# Mutating an antibody Fv against an SMI1/KNR4 family protein

The target is an SMI1/KNR4 family protein from Pseudomonadota: MPSLVDCEAALTDADIHAFRSRFGSAVPDALIAHYRQFNGGSPAEEDVEAGRWGLPVHGFNAIKHGVLCIEQLAQDMDSIVPDDEQYGTWAAGEFLPFAFDAGGNSFFISLRDQDAGTVYLYAPGGEDIFYISASFQEFRDQLFDGEQG

The starting Fv, with heavy (HC) and light (LC) chains each numbered sequentially: VH: DVQLQESGPSLVKPSQTLSLTCSVTGDSVSSDLWSWIRKFPGNRLEYMGYVNFRGIIVYNPSLKSRISITRDTSKNQYYLDLNSVTTEDTATYYCANTSKGYWGQGTLVTVSA VL: DIVLTQSPATLSVTPGNSVSLSCRASQSVYGFLHWYQQKSHESPRLLIKAASKLMSGIPSRFSGSGSGTDFTLSINSVETEDFGMYFCQQFFGEFYTFGGGTKLEIK

Folding the sequences together gives this model.
Amino acid sequence: MPSLVDCEAALTDADIHAFRSRFGSAVPDALIAHYRQFNGGSPAEEDVEAGRWGLPVHGFNAIKHGVLCIEQLAQDMDSIVPDDEQYGTWAAGEFLPFAFDAGGNSFFISLRDQDAGTVYLYAPGGEDIFYISASFQEFRDQLFDGEQG
Amino acid sequence: DVQLQESGPSLVKPSQTLSLTCSVTGDSVSSDLWSWIRKFPGNRLEYMGYVNFRGIIVYNPSLKSRISITRDTSKNQYYLDLNSVTTEDTATYYCANTSKGYWGQGTLVTVSA
Amino acid sequence: DIVLTQSPATLSVTPGNSVSLSCRASQSVYGFLHWYQQKSHESPRLLIKAASKLMSGIPSRFSGSGSGTDFTLSINSVETEDFGMYFCQQFFGEFYTFGGGTKLEIK
């Protein structure tokens, strides 16, 4: 598992409690486990150049810290109602934006009851939704699937 | 109602820097993703680079040593500088938001002695 | 770089007939692919976003399909206003690329 660089400050138990209180019981345990190790951060340039990342993640949004933290980005998205013919509609508070690609598209975890934990990519320019994986753990597993021949 | 308009010189001498301005109305250059694209004679399109709302700038690797994209949020403009141009840089240059389908009208820039 | 190969390079068609244009990616781009039309002396026009989503104002005779590496733009019953260049563009990689284009011309 390649390491992430330029992470924000490490999270305390109080920070994690506050985050779960903000986003509710649908927050995956796998997400929290990841963020205890890496709060935010970006793929190292040499790993990107070597093709070791299987998904086009440019960076992870930090919890609590940093200019564009998950809490702030989710609040910004609350004024947007993503709607998709195939995947339906999200209401305010039903998405957790944890990562982004270089183009600024948002990887988010759905907090909807019917698909809690599912990972999508939201492309805000066209309001497009793309399914990525059934869970954050599967998302992480794909990060190193770069040798698909 | 979003509009993009390119401005700058129509003729540039070899070895000089090509500088273009994109003026945007109806949307903010500090949001979303804003691009420069050029069309060569023979109808080939080349994505030159972009800047997004996070301030991330990505350049075409073939242009990386010569290209600069910047923006001025107070004027709602973003810019292209292409250094050390040759006749092979003759093209119609577009500013665009390709995900929303917004394009400027294009400006033909000829590189000639 | 993700290379997009469009075929055919030129497609001659009698108005009223249907056509399919191909775009093939050198690696999976999932559904992160746009289709553009560009007529002479005009800026590109976004027809289909995200492989299959028809843009507002684009006639329903246009449709897009495919995912991964193989994508198709279909035009059902070509009209004279449809002649021009068609480009695919991927936005999956960090750096975006266009295909080489297909020229749709009157037979």
């Amino acid at each position: 598992m390649p390491s992430l660089v330029d992470c924000e400050a490490a999270l305390t138990d109080a920070d994690i409690h506050a985050f779960r209180s903000r986003f509710g019981s649908a927050v995956p345990d796998a997400l929290i486990a990841h963020y205890r190790q890496f709060n935010g951060g970006s793929p190292a340039e040499e790993d990107v150049e070597a093709g070791r990342w299987g998904l086009p993640v440019h960076g992870f949004n930090a919890i609590k810290h940093g200019v564009l933290c998950i809490e702030q980005l989710a609040q910004d998205m609350d004024s947007i109602v993503p709607d998709d013919e195939q995947y339906g509609t999200w209401a305010a508070g039903e998405f957790l934006p944890f990562a982004f690609d270089a183009g600024g598209n948002s990887f988010f975890i759905s907090l909807r009851d019917q698909d809690a934990g599912t990972v999508y990519l939201y492309a805000p320019g066209g309001e497009d939704i793309f399914y990525i994986s059934a869970s954050f753990q599967e998302f992480r597993d794909q990060l190193f699937d770069g040798e698909q021949g | 109602d979003v509009q993009l308009q390119e401005s700058g010189p129509s003729l540039v001498k070899p070895s000089q820097t090509l500088s273009l301005t994109c003026s945007v109305t109806g949307d903010s250059v500090s949001s979303d993703l804003w691009s420069w694209i050029r069309k060569f004679p023979g109808n080939r399109l080349e994505y030159m680079g972009y800047v997004n709302f996070r301030g991330i700038i990505v350049y075409n690797p073939s242009l990386k040593s010569r290209i600069s994209i910047t923006r001025d949020t107070s004027k709602n403009q973003y810019y292209l500088d292409l250094n050390s141009v040759t006749t092979e840089d003759t093209a119609t240059y577009y500013c665009a938001n390709t995900s929303k389908g917004y394009w400027g009208q294009g400006t033909l820039v000829t590189v000639s002695a | 770089d993700i290379v997009l190969t469009q075929s055919p390079a030129t497609l001659s068609v009698t108005p009223g007939n249907s056509v399919s244009l191909s775009c093939r990616a050198s690696q999976s781009v999932y559904g992160f692919l746009h289709w553009y039309q560009q007529k002479s002396h005009e800026s590109p026009r976004l027809l289909i976003k995200a492989a299959s989503k028809l843009m507002s104002g684009i006639p329903s005779r246009f449709s897009g399909s495919g995912s991964g590496t193989d994508f198709t733009l279909s035009i059902n019953s070509v009209e004279t206003e449809d002649f021009g260049m068609y480009f695919c563009q991927q936005f999956f990689g960090e750096f975006y690329t266009f295909g080489g284009g297909t020229k749709l011309e009157i037979k």

All structures and binding effects here, however plausible, are computed rather than measured.

## Leucine in place of LC Ala50, tyrosine in place of LC Phe91

Both original residues rest against target Phe130. The mutations are expected to hurt relative to the baseline, the best design so far, and like any that hurt, they are dropped. No reliable pose emerges, though larger side chains may crowd Phe130.

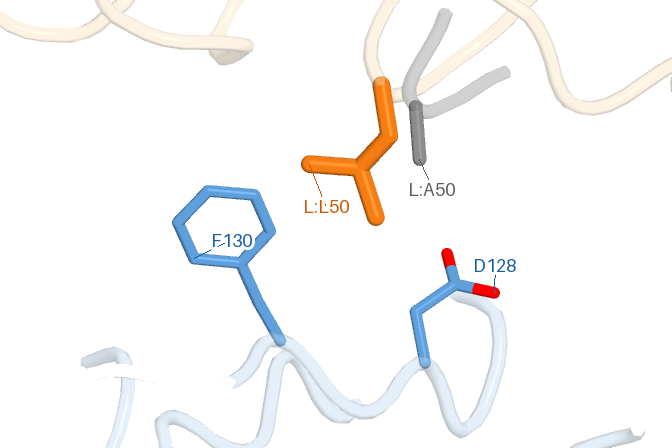
Leucine (orange) in place of LC Ala50 (gray), with target Asp128 and Phe130 (blue). Only one of the repeated predictions is pictured each time, with dashes for its possible hydrogen bonds; the description keeps to bonds found in a majority of the models.

## Serine in place of HC Arg54, asparagine in place of HC Ser99

HC Arg54 hydrogen-bonds to target Asn61 and lies against Leu68 and Phe100; HC Ser99 contacts target Gly125. Predicted binding is reduced. The new contacts are uncertain, but serine probably lacks arginine's reach.

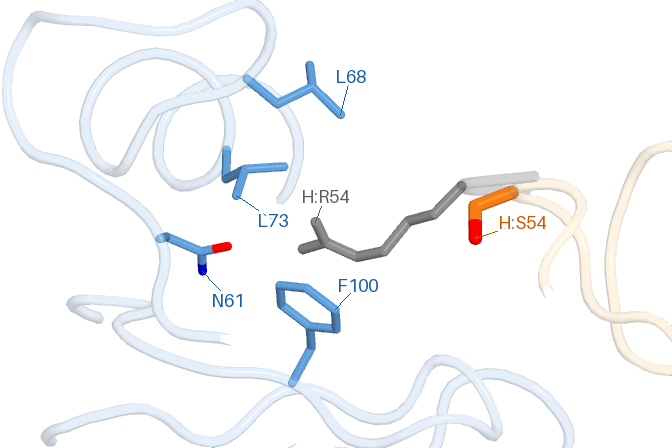
Serine in place of HC Arg54, with target Asn61, Leu68 and Phe100.

## Arginine in place of HC Leu33, phenylalanine in place of HC Asn52, isoleucine in place of LC Phe92

Both HC residues touch target Gly103, and HC Asn52 hydrogen-bonds to the target's Ala102 backbone. LC Phe92 meets target Pro56. This variant is predicted to be strongly deleterious and cannot be placed reliably. Bulky HC replacements may fit poorly so near the target's backbone.

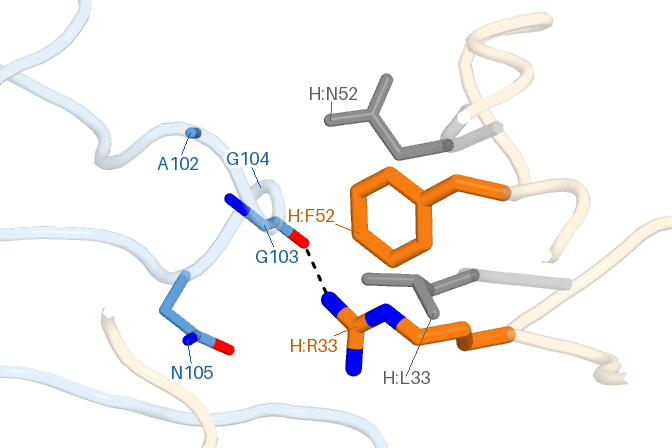
Phenylalanine at HC 52 and arginine at HC 33, with target Ala102 through Asn105.

## Aspartate in place of HC Tyr50, isoleucine in place of LC Lys53, leucine in place of LC Tyr96

HC Tyr50 covers target Ala102 and Gly103, hydrogen-bonding to the latter's backbone. LC Lys53 forms a salt bridge with target Asp128, and LC Tyr96 grazes target Gly103 and Asn105. Predicted binding is greatly reduced. The geometry is unresolved, but isoleucine cannot form a salt bridge, which may contribute.

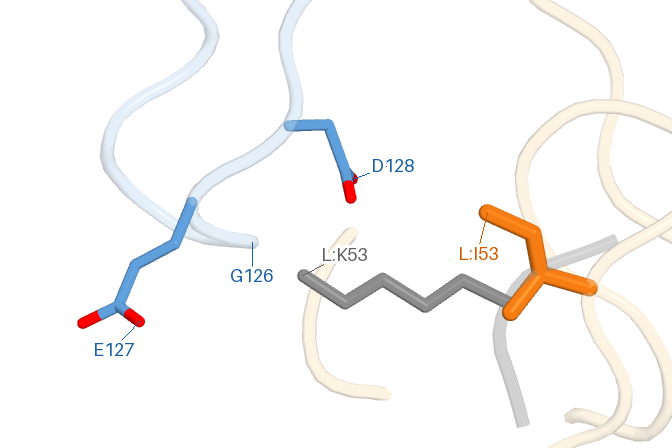
Isoleucine in place of LC Lys53, with target Gly126, Glu127 and Asp128.

## Glutamate in place of HC Asp32 and HC Arg54, asparagine in place of LC Phe91

HC Asp32 brushes target Gly125, HC Arg54 reaches target Asn61, Leu68 and Phe100, and LC Phe91 meets target Phe130. The combination is expected to hurt badly. Without a dependable structure, lost aromatic packing and the charge reversal are only possible causes.

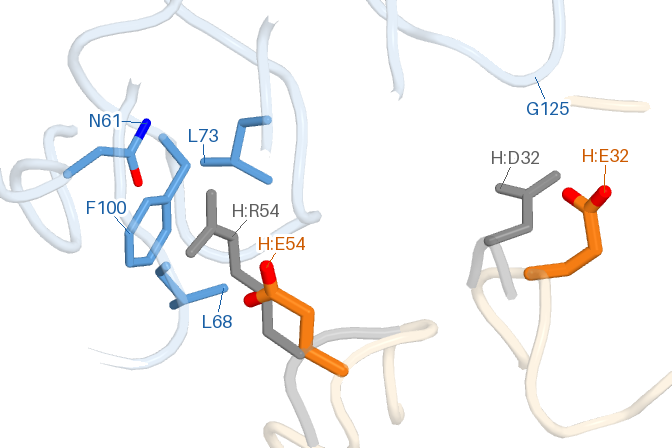
Glutamate at HC 32 and HC 54, with target Asn61, Leu68, Phe100 and Gly125.

## Leucine in place of HC Phe53, methionine in place of LC Phe91, tyrosine in place of LC Phe92

These rings contact target Gly104, Phe130 and Pro56, respectively. Replacing them is predicted to be deleterious. The pose is uncertain, so the contacts offer no explanation.

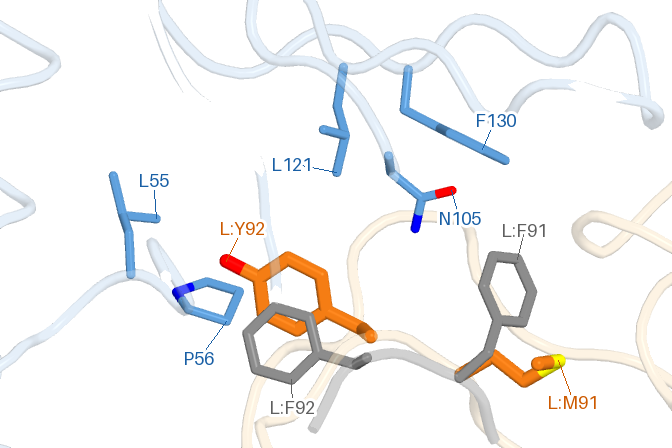
Methionine at LC 91 and tyrosine at LC 92, with target Pro56, Leu121 and Phe130.

## Tyrosine in place of HC Arg54, aspartate in place of LC Gly31, asparagine in place of LC Ala50

HC Arg54 spans target Asn61, Leu68 and Phe100. LC Ala50 touches target Phe130, which LC Gly31 only skims. Predicted binding is reduced, with no trustworthy pose. Losing arginine or enlarging alanine could each be responsible.

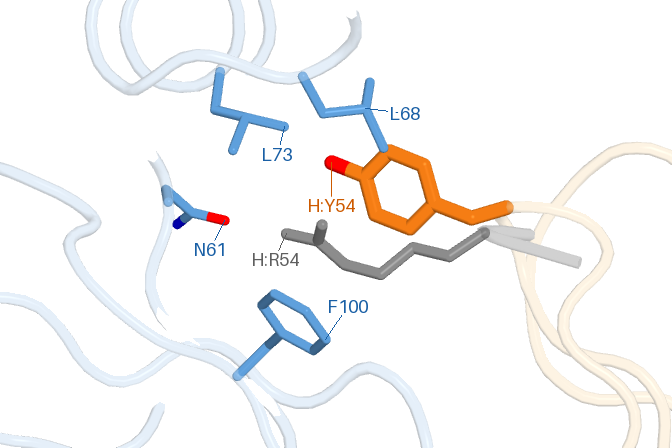
Tyrosine in place of HC Arg54, overlaid on the baseline pose, with target Asn61, Leu68 and Phe100.

## Tyrosine in place of HC Ser99, histidine in place of LC Ala50

These small residues sit against target Gly125 and Phe130, respectively. Introducing both rings is expected to hurt considerably. Their placement is unclear, but either site may be short of room.

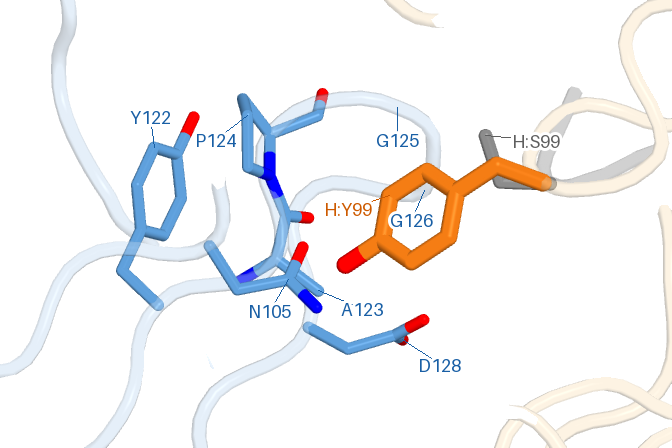
Tyrosine in place of HC Ser99, overlaid on the baseline pose, with target Tyr122 through Gly126.

## Histidine in place of HC Asp32, tyrosine in place of HC Phe53, valine in place of LC Phe92

HC Asp32 lightly touches target Gly125, while the phenylalanines cover target Gly104 and Pro56. Predicted binding is sharply reduced. No firm model results, although valine may cover the proline less well than a flat ring.

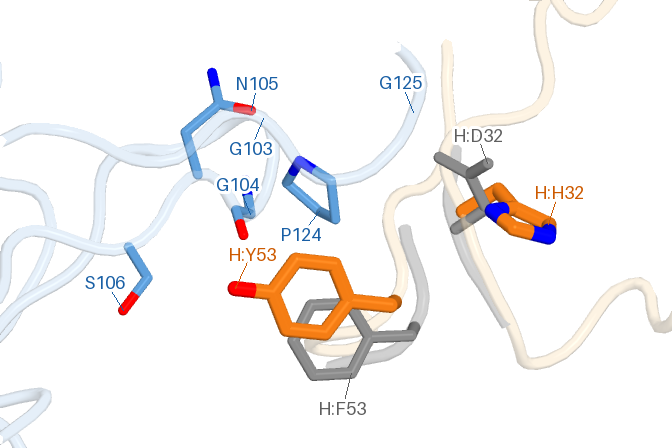
Histidine at HC 32 and tyrosine at HC 53, with target Gly104 and Gly125.

## Aspartate in place of LC Tyr30, glycine in place of LC Glu94

LC Tyr30 leans on target Leu55, and LC Glu94 on target Ala102. The pair is predicted to be highly deleterious. The complex is poorly defined, but shortening both side chains plausibly sacrifices packing.

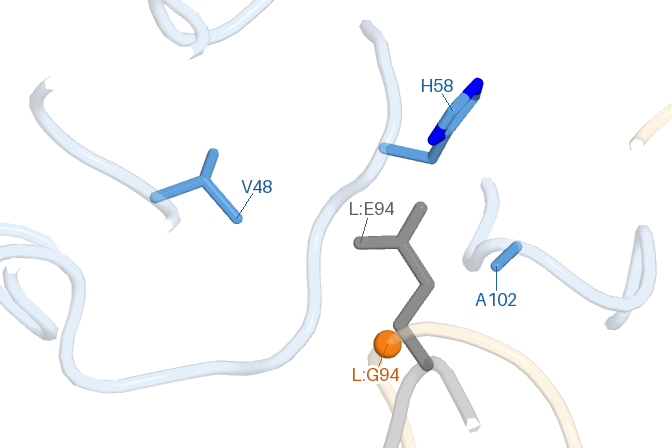
Glycine in place of LC Glu94, with target Val48, His58 and Ala102.

## Aspartate in place of HC Ser99, methionine in place of LC Phe32

HC Ser99 contacts target Gly125, and LC Phe32 lies against target Leu121 and Phe130. Predicted binding is greatly improved, and this variant becomes the baseline.

Methionine keeps both hydrophobic partners, while aspartate only grazes Gly125. Elsewhere, HC Ile56 gains target Ala102, LC Tyr30 gains target Ile132, and HC Lys64 forms a salt bridge with target Glu49. HC Arg54 releases target Asn61 and Leu68, and LC Lys49 loses its packing against target Asp128. Flexible, unbranched methionine may let the Fv settle more comfortably, but neither mutation is tested alone.

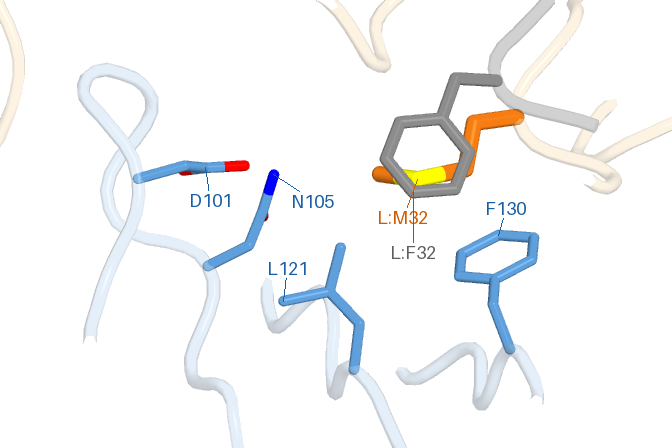
Methionine in place of LC Phe32, with target Leu121 and Phe130.

## Threonine in place of HC Val58, glutamate in place of LC Gly31, aspartate in place of LC Glu94

LC Glu94 contacts target Ala102, which HC Val58 just brushes, and LC Gly31 skims target Phe130. These mutations are expected to help, and all three join the baseline.

Threonine now packs against target Ala102, glutamate against Phe130 and aspartate against Pro56. HC Arg54 recovers target Asn61 and Leu68. HC Asn52 shifts from target Gly103 to Gly104, and HC Tyr50 loses its packing and hydrogen bond with Gly103. The added contacts probably outweigh these losses; even charged glutamate has methylene groups to lay against a ring.

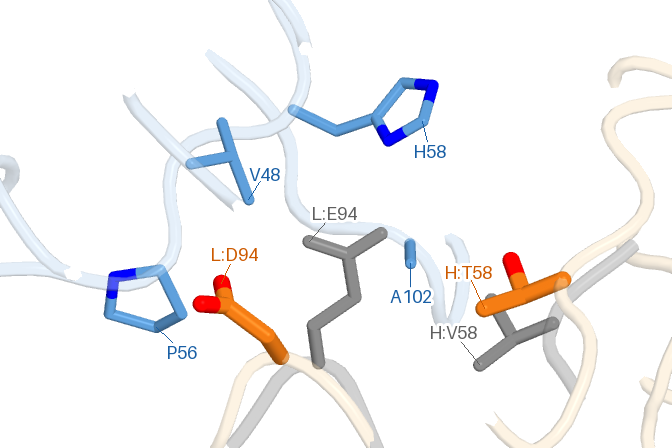
Aspartate at LC 94 and threonine at HC 58, with target Pro56, His58 and Ala102.

## Serine in place of HC Lys100, phenylalanine in place of LC Tyr96

HC Lys100 rests on target Gly125, and LC Tyr96 now hydrogen-bonds to target Asn105. The variant is predicted to be strongly deleterious. Serine gains a hydrogen bond to the Gly125 backbone, while phenylalanine, lacking the hydroxyl, loses Asn105 and merely grazes target Gly103. The new bond apparently cannot make up for the lost bond and packing.

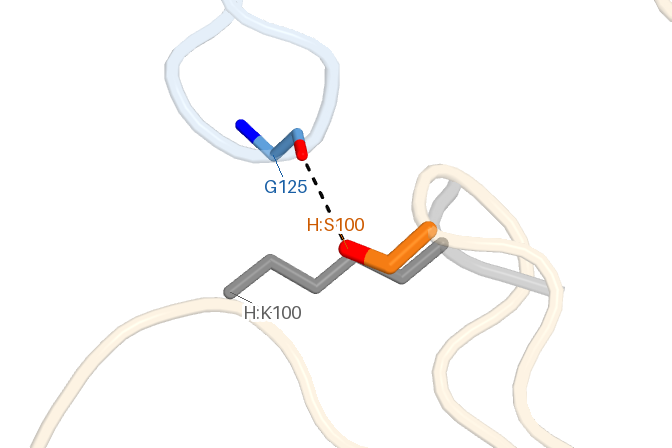
Serine in place of HC Lys100, with target Gly125.

## Valine in place of HC Leu33, tyrosine in place of HC Phe53, arginine in place of LC Asp94

The baseline residues touch target Gly103, Gly104 and Pro56, respectively. Predicted binding is reduced. Yet those contacts persist, tyrosine hydrogen-bonds to the Gly104 backbone, and arginine reaches target Val48 and bonds to the backbones of Leu55 and Val57. LC Tyr96 loses its bond to target Asn105, which may matter; otherwise the contacts do not explain the result.

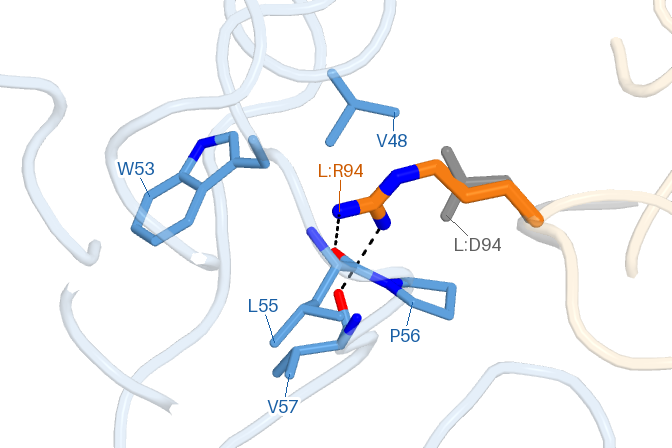
Arginine in place of LC Asp94, with target Val48, Leu55, Pro56 and Val57.

## Asparagine in place of LC Glu31, valine in place of LC Met32, proline in place of LC Phe92

LC Glu31 touches target Phe130, LC Met32 target Leu121 and Phe130, and LC Phe92 target Pro56. This set is expected to hurt severely, and no credible pose emerges. Valine may fall short of methionine's partners, and proline may distort its loop.

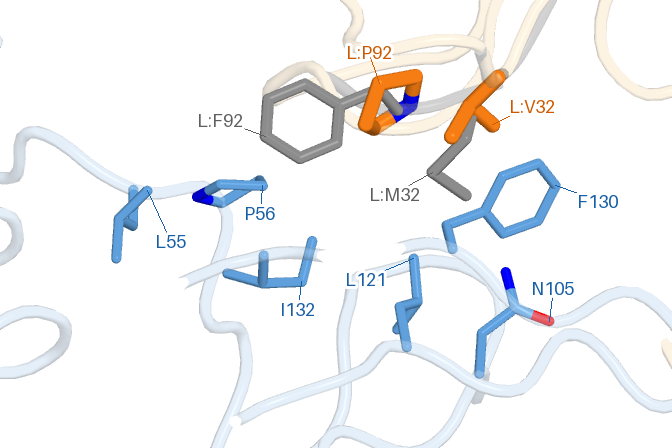
Valine at LC 32 and proline at LC 92, with target Pro56, Leu121 and Phe130.

## Arginine in place of LC Ala50, tryptophan in place of LC Phe91

Both baseline residues contact target Phe130, and the alanine also meets target Asp128. Predicted binding is greatly reduced. Both replacements nevertheless keep these contacts. Arginine adds salt bridges to target Asp84 and Asp128 and a hydrogen bond to the Ile129 backbone, while tryptophan reaches target Ala123. However, HC Asp99 loses packing against target Gly125, as does LC Lys49 against target Asp128. Crowding, or burying a charge, may cost more than the new contacts return.

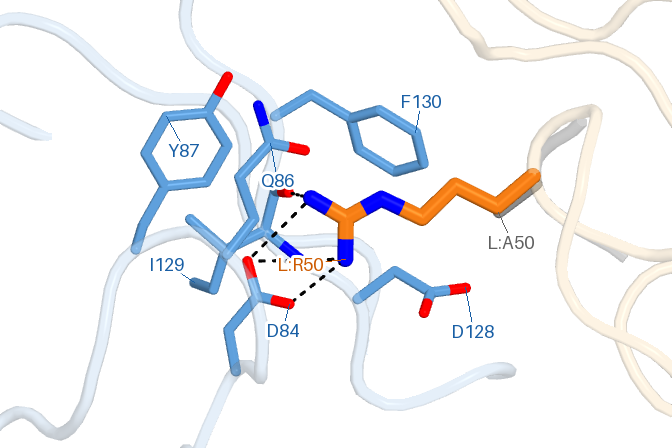
Arginine in place of LC Ala50, with target Asp84, Asp128, Ile129 and Phe130.

## Tyrosine in place of LC Met32 and LC Phe92

The methionine lies against target Leu121 and Phe130, the phenylalanine against target Pro56. Together the tyrosines are predicted to be highly deleterious. Their contacts cannot be assigned reliably, but a rigid ring may suit LC 32 less well than methionine.

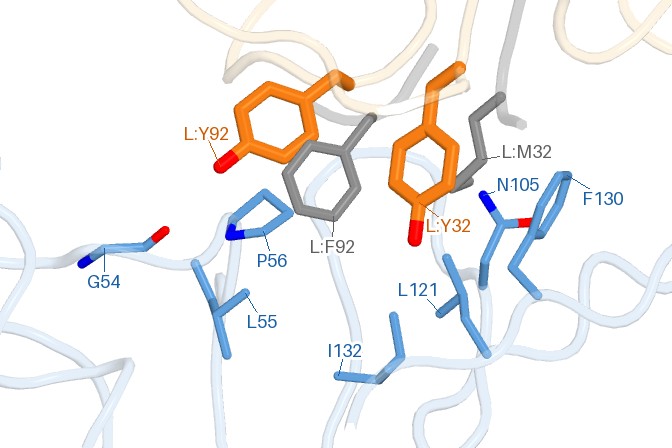
Tyrosine at LC 32 and LC 92, with target Pro56, Leu121 and Phe130.

## What the target wants from a binder

The design with the best predicted binding carries HC Thr58, HC Asp99, LC Glu31, LC Met32 and LC Asp94: VH: DVQLQESGPSLVKPSQTLSLTCSVTGDSVSSDLWSWIRKFPGNRLEYMGYVNFRGIITYNPSLKSRISITRDTSKNQYYLDLNSVTTEDTATYYCANTDKGYWGQGTLVTVSA VL: DIVLTQSPATLSVTPGNSVSLSCRASQSVYEMLHWYQQKSHESPRLLIKAASKLMSGIPSRFSGSGSGTDFTLSINSVETEDFGMYFCQQFFGDFYTFGGGTKLEIK

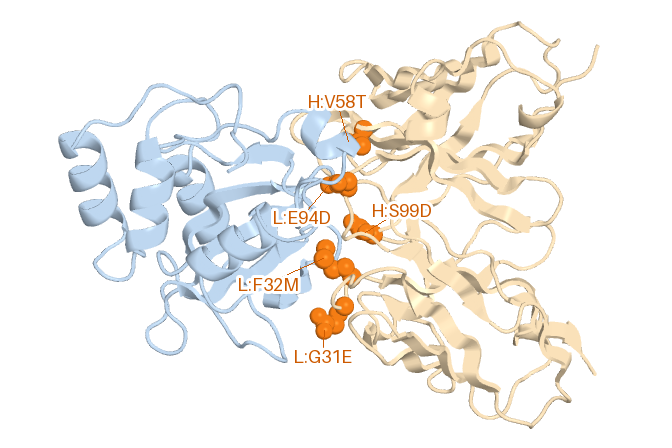
The final complex, with the target pale blue, the binder pale orange and mutated side chains as orange spheres.

Because mutations always come in groups, preferences at single positions are inferences. Around target Leu121 and Phe130, the predictions favor snug packing: flexible methionine at LC 32, glutamate at LC 31, small alanine at LC 50 and phenylalanine at LC 91. Nearby, LC Tyr30 covers target Ile132, and LC Lys49 and Lys53 supply positive charge for target Asp128.

At target Pro56, they favor aromatic LC Phe92 and short LC Asp94. Along target Ala102 to Gly104, they favor keeping HC Leu33, Tyr50, Asn52, Phe53 and Thr58. Long HC Arg54 reaches target Asn61 and Phe100, HC Asp99 and Lys100 meet target Gly125, and LC Tyr96 offers a hydroxyl to target Asn105.

The predictions disfavor combinations that enlarge LC Ala50, replace LC Phe91, LC Phe92 or HC Arg54, or give up the bond to target Asn105, even when a variant gains hydrogen bonds or salt bridges in exchange.